# A minibinder against a DUF1810 domain-containing protein, residue by residue

The starting design was a 63-residue minibinder that laid its second helix across several helices and loops of its target, a DUF1810 domain-containing protein. All structures and outcomes here were computed rather than measured, so real binding may differ.

Target sequence: MVSTSDPFDLQRFVDAQDPVYDTVIAELRAGRKRTHWIWFIFPQLRGLGRSPTAQHYGIASREEAVAYLAHDVLGPRLRECTRLVLAIEGRSIGEAFGSPDDLKLRSSMTLFARCADDNADFLAVLDKFYGGEPDPATVSRL

Starting binder: NRYNKIAKKEIEEFEERAKKELDYVGADLAADADTEEGEEKYEEFDAAMFKFELAMIRLKKLL

Here is the predicted structure of the unmutated complex.
């Protein structure tokens, strides 16, 4: 299918998020991820995950990440979810997200910190939960 | 209607029981995910759980 209005098929993220977004928000506000949504709520670069699902929701390029941030639905959702992560108190990110989803979150925050003009919240997540350390696998691939 | 209410209750009870046991399976797989093979198996389980959770949400919305 050709889509000149959505050249990266960002609709795949909207389709995945819409039925579960209220659940995602509730879990983030509670500070504990309990259901399975990491790939399409906090996308990472394609190639870091090995499964067909990880490949399907992988961001292929800087240009796709920029388009994701500019998207009328996805951009605001990513920023809302990121702020809810920043608000988590009293537990490590490993306790909140579990292994290995905490590593996927780091990869996602690194990607969007490198691609956003206003990247303060993405950097703040890295500072708060990861010692300010970006994901080297993401940095090397950008 | 009454059939929809019965079905919704049964689905919620099944989902609760299934998640209890599957959380155990997920924890075992995550503990073994330090190899390439183990990581792939965990990710397959993770993706299957997403599909299960989505199906449950969709079914409950029809009831």
């Amino acid at each position: 299918m050709v889509s000149t209005s959505d050249p990266f098929d960002l609709q795949r993220f909207v389709d995945a998020q819409d039925p579960v977004y209220d659940t995602v928000i509730a879990e983030l506000r509670a500070g504990r991820k309990r259901t399975h949504w990491i790939w399409f709520i906090f996308p990472q670069l394609r190639g870091l995950g090995r499964s067909p699902t990880a490949q399907h929701y992988g961001i292929a390029s800087r240009e796709e990440a920029v388009a994701y941030l500019a998207h009328d639905v996805l951009g605001p959702r990513l920023r809302e979810c990121t702020r809810l992560v920043l608000a988590i108190e009293g537990r490590s990110i490993g306790e909140a997200f579990g292994s290995p989803d905490d590593l996927k979150l780091r990869s996602s925050m690194t990607l969007f910190a490198r691609c956003a003009d206003d990247n303060a919240d993405f950097l703040a997540v890295l500072d708060k939960f990861y010692g300010g350390e970006p994901d080297p696998a993401t940095v090397s691939r950008l | 209607n009454r059939y929809n209410k019965i079905a919704k209750k049964e689905i919620e009870e099944f989902e609760e029981r299934a998640k209890k046991e599957l959380d155990y399976v997920g924890a075992d797989l995550a503990a073994d995910a330090d190899t390439e093979e183990g990581e792939e198996k965990y990710e397959e389980f993770d993706a299957a759980m997403f599909k299960f959770e989505l199906a449950m949400i969709r079914l409950k919305k029809l009831l």

At one end of the helix, binder Glu36 and Glu40 lay against target Arg50, with Glu36 forming a salt bridge. Binder Tyr42 rested on target Pro100, and binder Glu43 made polar contacts with target Arg50, Ser51 and Lys104. In the middle, binder Asp46, Ala47, Met49 and Phe50 covered an aromatic patch formed by target His36, Trp39 and Phe40. Further along, binder Glu53 met target Thr35 and His36, and binder Leu54 sat against target Pro19.

Every replacement below was made in the binder, and each variant was compared with the incumbent, the best design up to that point.

## Around target His36 and Ser99

The replacement p.Glu53Tyr was computed to be unfavorable. Glutamate had lain against target Thr35 and His36, hydrogen bonding to both the backbone and the ring of the histidine. With tyrosine, the binder could not be placed reliably. A bulky phenol was probably a poor substitute for a carboxylate that can accept hydrogen bonds from several directions.

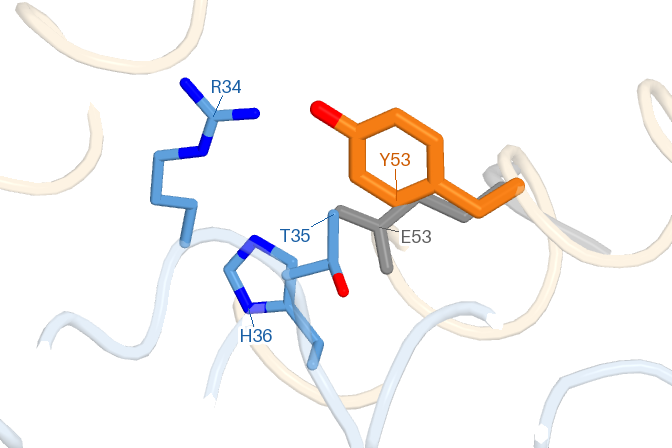
Close-up of p.Glu53Tyr, with the old side chain in gray, the new one in orange, and target Arg34, Thr35 and His36 in blue. Throughout, dashed lines are the polar contacts of just the one model drawn; some don't hold up in repeat predictions, and the text doesn't count them.

The variant p.Asp46Ile came out about neutral and was not kept. Aspartate had touched target His36 and Trp39 while sitting near the like charge of target Asp101. Isoleucine kept both ring contacts without that charge, but binder Glu40 lost its contact with target Arg50, and binder Glu43 lost its hydrogen bond to that arginine's backbone. Relief of repulsion and these losses may have cancelled out.

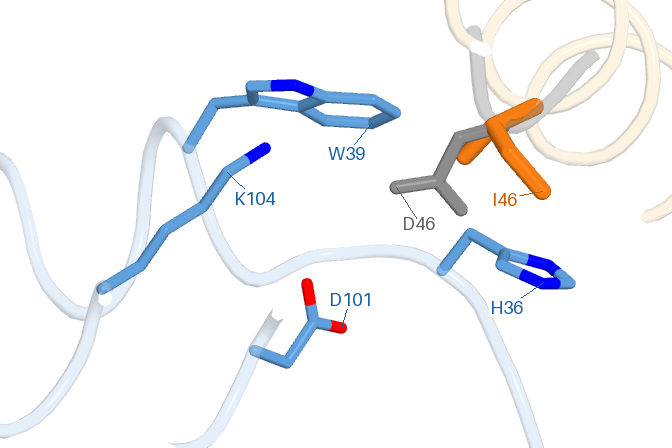
The replacement p.Asp46Ile among target His36, Trp39, Asp101 and Lys104.

For p.Met49His, the computed effect was unfavorable. Methionine had leaned on target His36, whereas the variant gave no trustworthy arrangement of the complex. A flexible, nonpolar side chain can mould itself to a ring, which the stiffer, more polar histidine may have been unable to do.

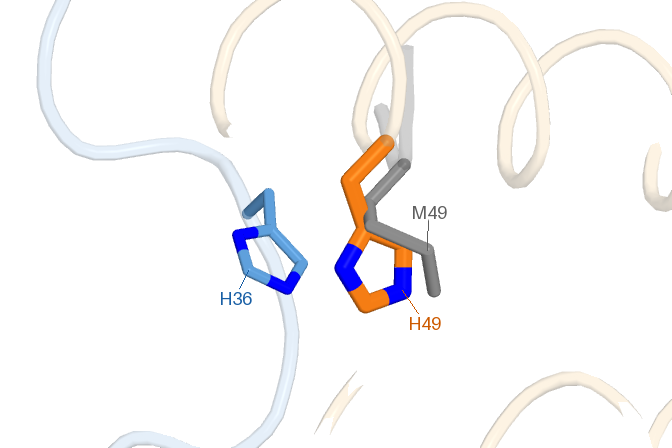
The replacement p.Met49His beside target His36.

In the binder's first helix, p.Ala30His made no appreciable computed difference. Alanine had only grazed target Ser99, while histidine lay against it and hydrogen bonded to its backbone. An added bond at the rim can be worth little, perhaps because its partners must give up water to form it. Alanine stayed.

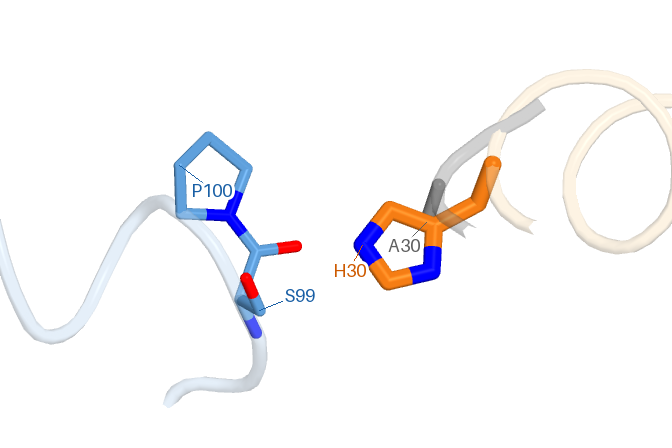
The replacement p.Ala30His with target Ser99 and Pro100.

Reversing a charge with p.Glu53Arg was computed to be unfavorable. In place of the glutamate's hydrogen bonds to target His36, there was no dependable interface to inspect. Arginine's side chain donates hydrogen bonds where glutamate's accepts them, so it was unlikely to serve the same partners.

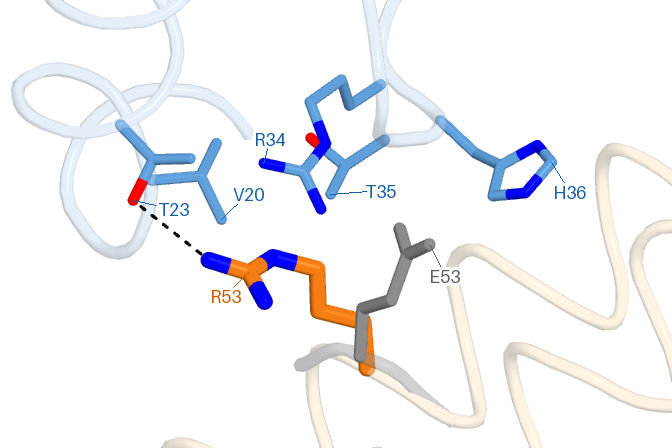
The replacement p.Glu53Arg near target Val20, Thr23, Arg34, Thr35 and His36.

The prediction for p.Glu53Met was also unfavorable, and it left the binder's position uncertain. Methionine has roughly the reach that let glutamate touch target Thr35 and His36, but little capacity for hydrogen bonding. That suggested that filling the space was not enough.

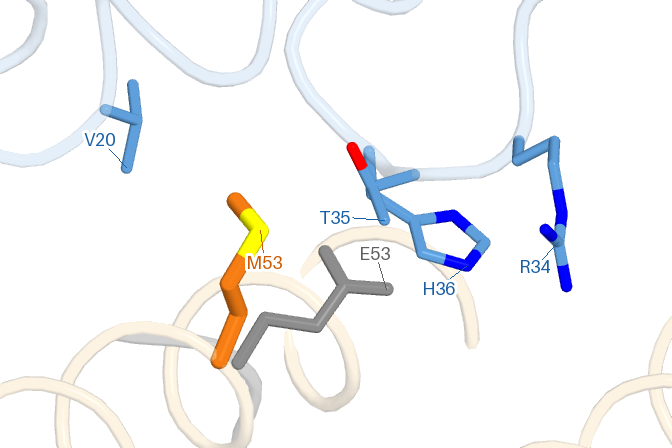
The replacement p.Glu53Met with target Val20, Arg34, Thr35 and His36.

## Target Pro19 and the neighboring His36 loop

One residue along, p.Leu54Asp was computed to be unfavorable. Leucine had made a nonpolar contact with the ring of target Pro19, and the aspartate variant had no well-defined placement. A short, charged side chain presumably offered the proline too little hydrocarbon surface and was costly to take out of water.

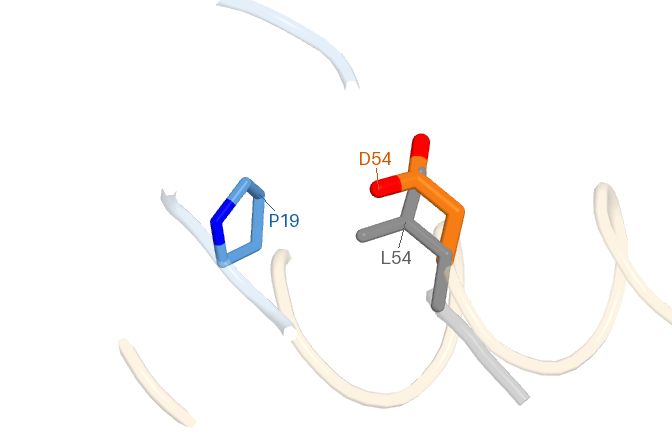
The replacement p.Leu54Asp opposite target Pro19.

Near the binder's C terminus, p.Lys61Ile gave an unfavorable computed result. Lysine had only brushed target Pro19, yet with isoleucine the modelled complex became unreliable. So slight a contact did not explain the outcome.

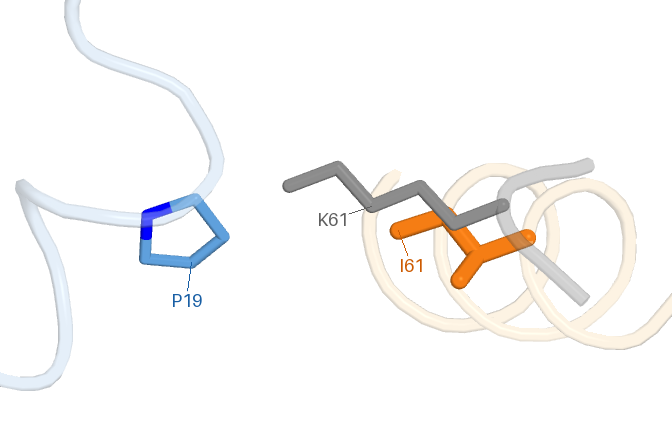
The replacement p.Lys61Ile and target Pro19.

The variant p.Glu53Ser was computed to be unfavorable, and its contacts could not be read with any certainty. Serine can hydrogen bond, but it is uncharged and much shorter than glutamate. Its hydroxyl probably could not reproduce the bonds to the backbone and ring of target His36.

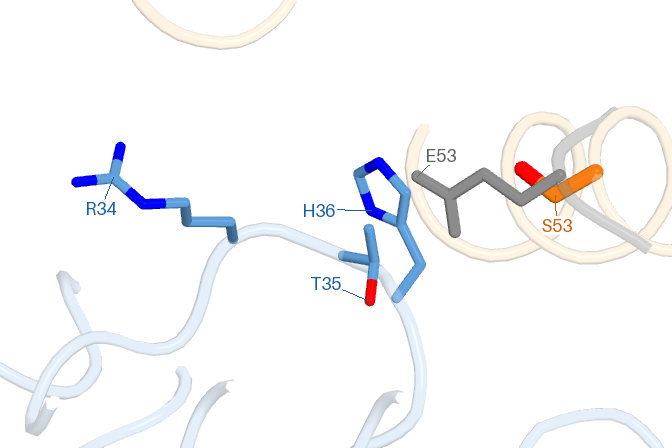
The replacement p.Glu53Ser facing target Arg34, Thr35 and His36.

With p.Glu53Ile, the computed outcome was again unfavorable. No credible binding geometry replaced the one in which glutamate had engaged target Thr35 and His36. Isoleucine is branched and nonpolar, and like the other replacements here it lacked the carboxylate, which was the simplest explanation for their shared result.

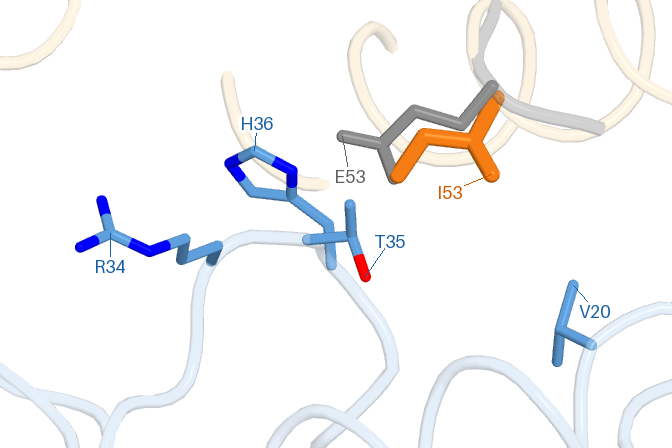
The p.Glu53Ile variant laid onto the earlier design's pose, with target Val20, Arg34, Thr35 and His36.

Introducing an aromatic ring through p.Met49Phe was computed to be unfavorable. Methionine's contact with target His36 gave way to a complex too uncertain to interpret. Since both phenylalanine and histidine fell short, polarity alone could not be the reason, and the slim, flexible shape of methionine may have mattered more.

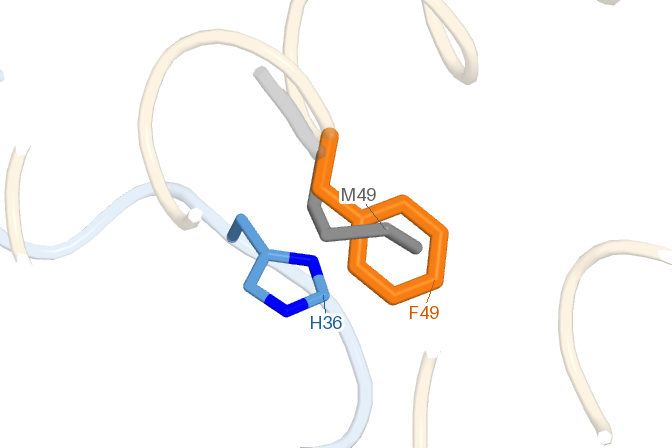
The replacement p.Met49Phe next to target His36.

The replacement p.Leu54Gln likewise came out unfavorable in the computation. Without the leucine against target Pro19, the binder found no convincing seat. Glutamine is neutral and longer than aspartate, so the results at this position together pointed to the loss of nonpolar contact more than to charge or length.

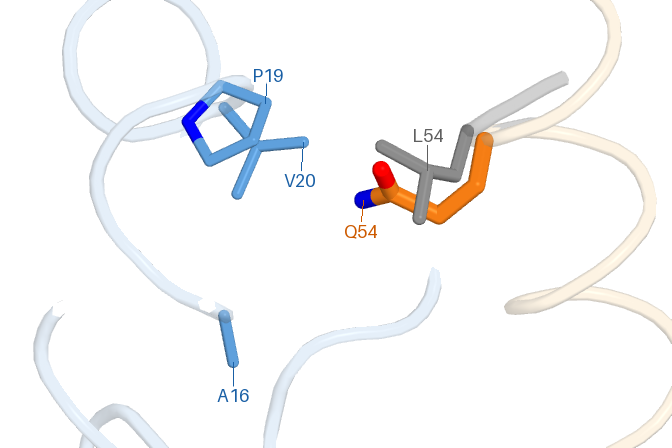
The replacement p.Leu54Gln near target Ala16, Pro19 and Val20.

## The target's Arg50 and Ser51 loop

Shortening an acid with p.Glu43Asp was computed to be strongly favorable, and this variant became the incumbent. Glutamate had hydrogen bonded to the backbone of target Arg50 and Ser51 and to the serine's hydroxyl, and had formed a salt bridge with target Lys104. Of these, aspartate kept only the bond to the hydroxyl, but it nestled against target Trp39 and Ser51.

The neighbors shifted too. Binder Asp46 exchanged its packing against target Trp39 for a hydrogen bond to it, binder Phe50 left target Trp39 and gained target Val20, and binder Ala47 lost touch with target Thr53. Simply adding up contacts would not have suggested so large a gain. Removing a methylene while keeping the charge may have let the helix settle more comfortably.

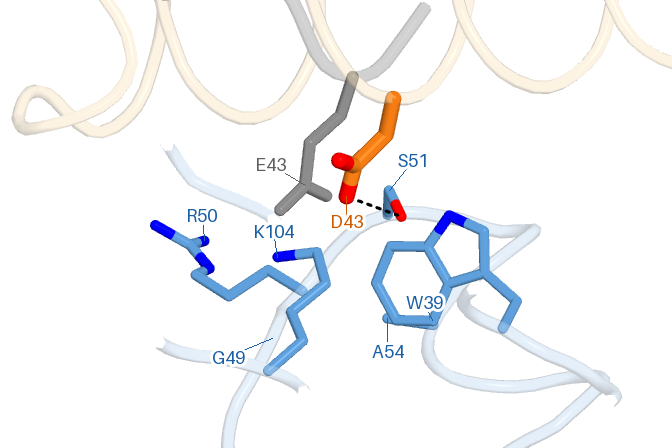
The replacement p.Glu43Asp among target Trp39, Gly49, Arg50, Ser51, Ala54 and Lys104.

A turn earlier in the helix, p.Glu39Gln was computed to be about neutral against the new incumbent and was not carried forward. Glutamate had skimmed target Leu48, Gly49 and Arg50, and glutamine made no persistent contact. Despite the nearby arginine, this charge seemed to contribute little.

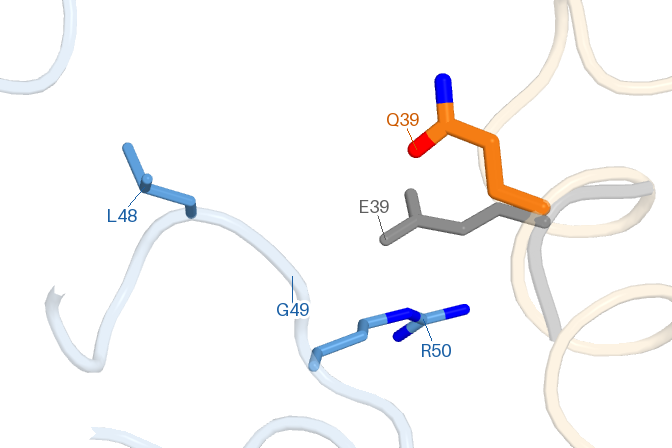
The replacement p.Glu39Gln alongside target Leu48, Gly49 and Arg50.

## Target His36, Trp39 and Asp101

Repeated on the incumbent carrying Asp43, p.Glu53Ile was computed to be strongly unfavorable. Glutamate had still been hydrogen bonding to target His36, and without it the binder's placement was once more in doubt. The gain at position 43 had apparently not made this distant anchor dispensable.

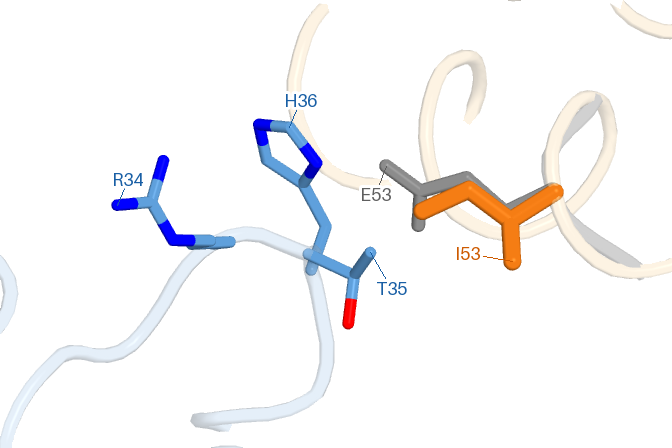
The p.Glu53Ile variant superimposed on the earlier design's pose, with target Arg34, Thr35 and His36.

The computed effect of p.Asp46Tyr was unfavorable by a wide margin. Aspartate had touched target His36 and hydrogen bonded to target Trp39, close to the negative charge of target Asp101. Tyrosine lay against both rings. Meanwhile, binder Tyr42 gained a hydrogen bond to the backbone of target Ser99, and binder Asp43 gained one to target Trp39 plus a salt bridge with target Lys104. These contacts did not account for the result, although the large ring may have been hard to accommodate.

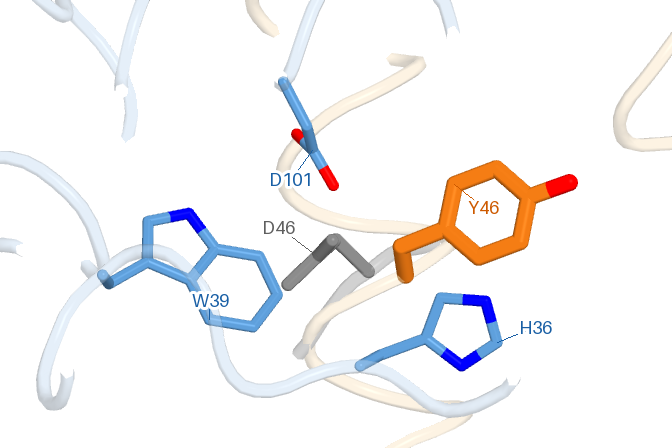
The replacement p.Asp46Tyr with target His36, Trp39 and Asp101.

At the same position, p.Asp46Ser was computed to be favorable, and it joined Asp43 in the incumbent. Serine fitted against target His36 and Trp39 without putting a negative charge near target Asp101. Binder Asp43 took over the hydrogen bond to target Trp39 and formed a salt bridge with target Lys104, while binder Ala47 gained contact with the tryptophan.

Charge removal alone was an unlikely explanation. Tyrosine had also removed the charge and brought the same new Asp43 bonds, and isoleucine had been neutral in effect, albeit alongside Glu43. The site more plausibly suited a residue that was both uncharged and small.

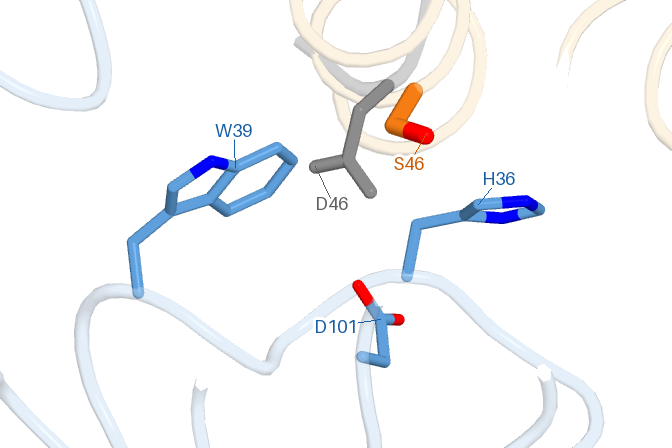
The replacement p.Asp46Ser with target His36, Trp39 and Asp101.

## The binder's first helix

The variant p.Ala18Val was computed to be essentially neutral, so the incumbent stood. Neither alanine nor valine made lasting contact with the target, which probably left the extra bulk with little influence on the interface.

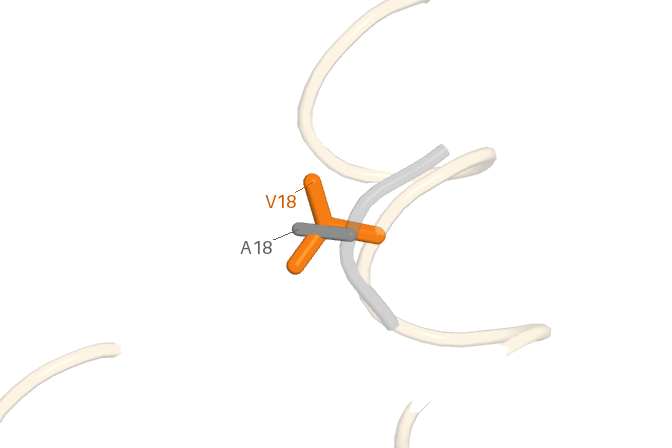
The replacement p.Ala18Val, with no target residue close enough to be drawn.

For p.Lys19Met, the prediction was also about unchanged, and lysine was retained. It had made glancing contact with target Thr35, and methionine only skirted target Arg34 and Thr35. Neither side chain seemed engaged enough for its chemistry to matter.

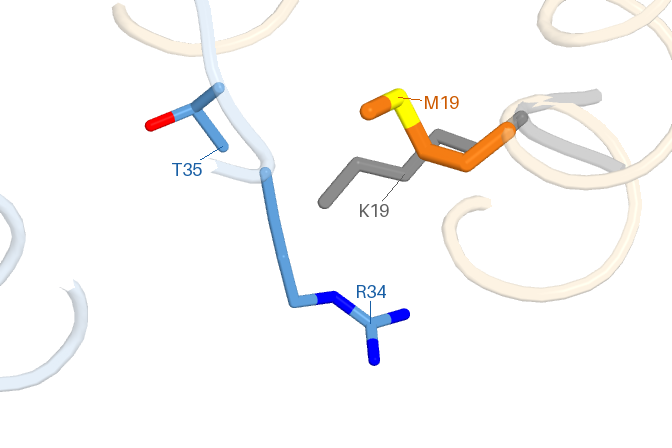
The replacement p.Lys19Met near target Arg34 and Thr35.

## The interface as a whole

The best design overall was p.Glu43Asp + p.Asp46Ser. It was computed to be strongly favorable relative to the start, and its interface was predicted with confidence.

Final binder: NRYNKIAKKEIEEFEERAKKELDYVGADLAADADTEEGEEKYDEFSAAMFKFELAMIRLKKLL

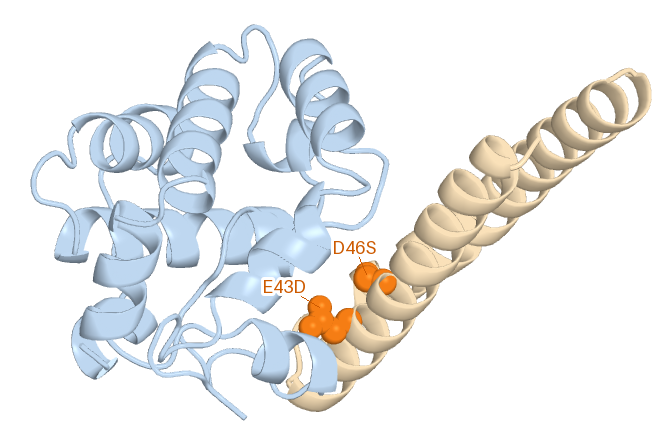
The whole final complex, with the target in pale blue, the binder in pale orange, and the side chains of p.Glu43Asp + p.Asp46Ser as orange spheres.

The predictions favored a helix with acidic anchors on either side of a nonpolar middle. At binder position 43, they preferred the shorter aspartate, which finally engaged target Trp39, Ser51 and Lys104. At position 53, they preferred glutamate, bonded to target His36, over every alternative tried. Between these, position 46 did best with a small, uncharged serine.

Flexible Met49 against target His36 and aliphatic Leu54 against target Pro19 were also favored. Binder Phe50 covered target Val20, His36 and Phe40, binder Ala47 met target Trp39 and Thr53, binder Ala33 and Tyr42 touched target Pro100, and binder Glu36 and Glu40 formed salt bridges with target Arg50. That last set of positions was never varied, so its preferences remained untested.

In the binder, the predictions argued against losing the carboxylate at 53, placing rings at 49 or tyrosine at 46, making 54 polar, and exchanging Lys61 for isoleucine. Replacements at the peripheral positions 18, 19, 30 and 39 made little difference. The predicted gains came from smaller polar side chains beside target Trp39.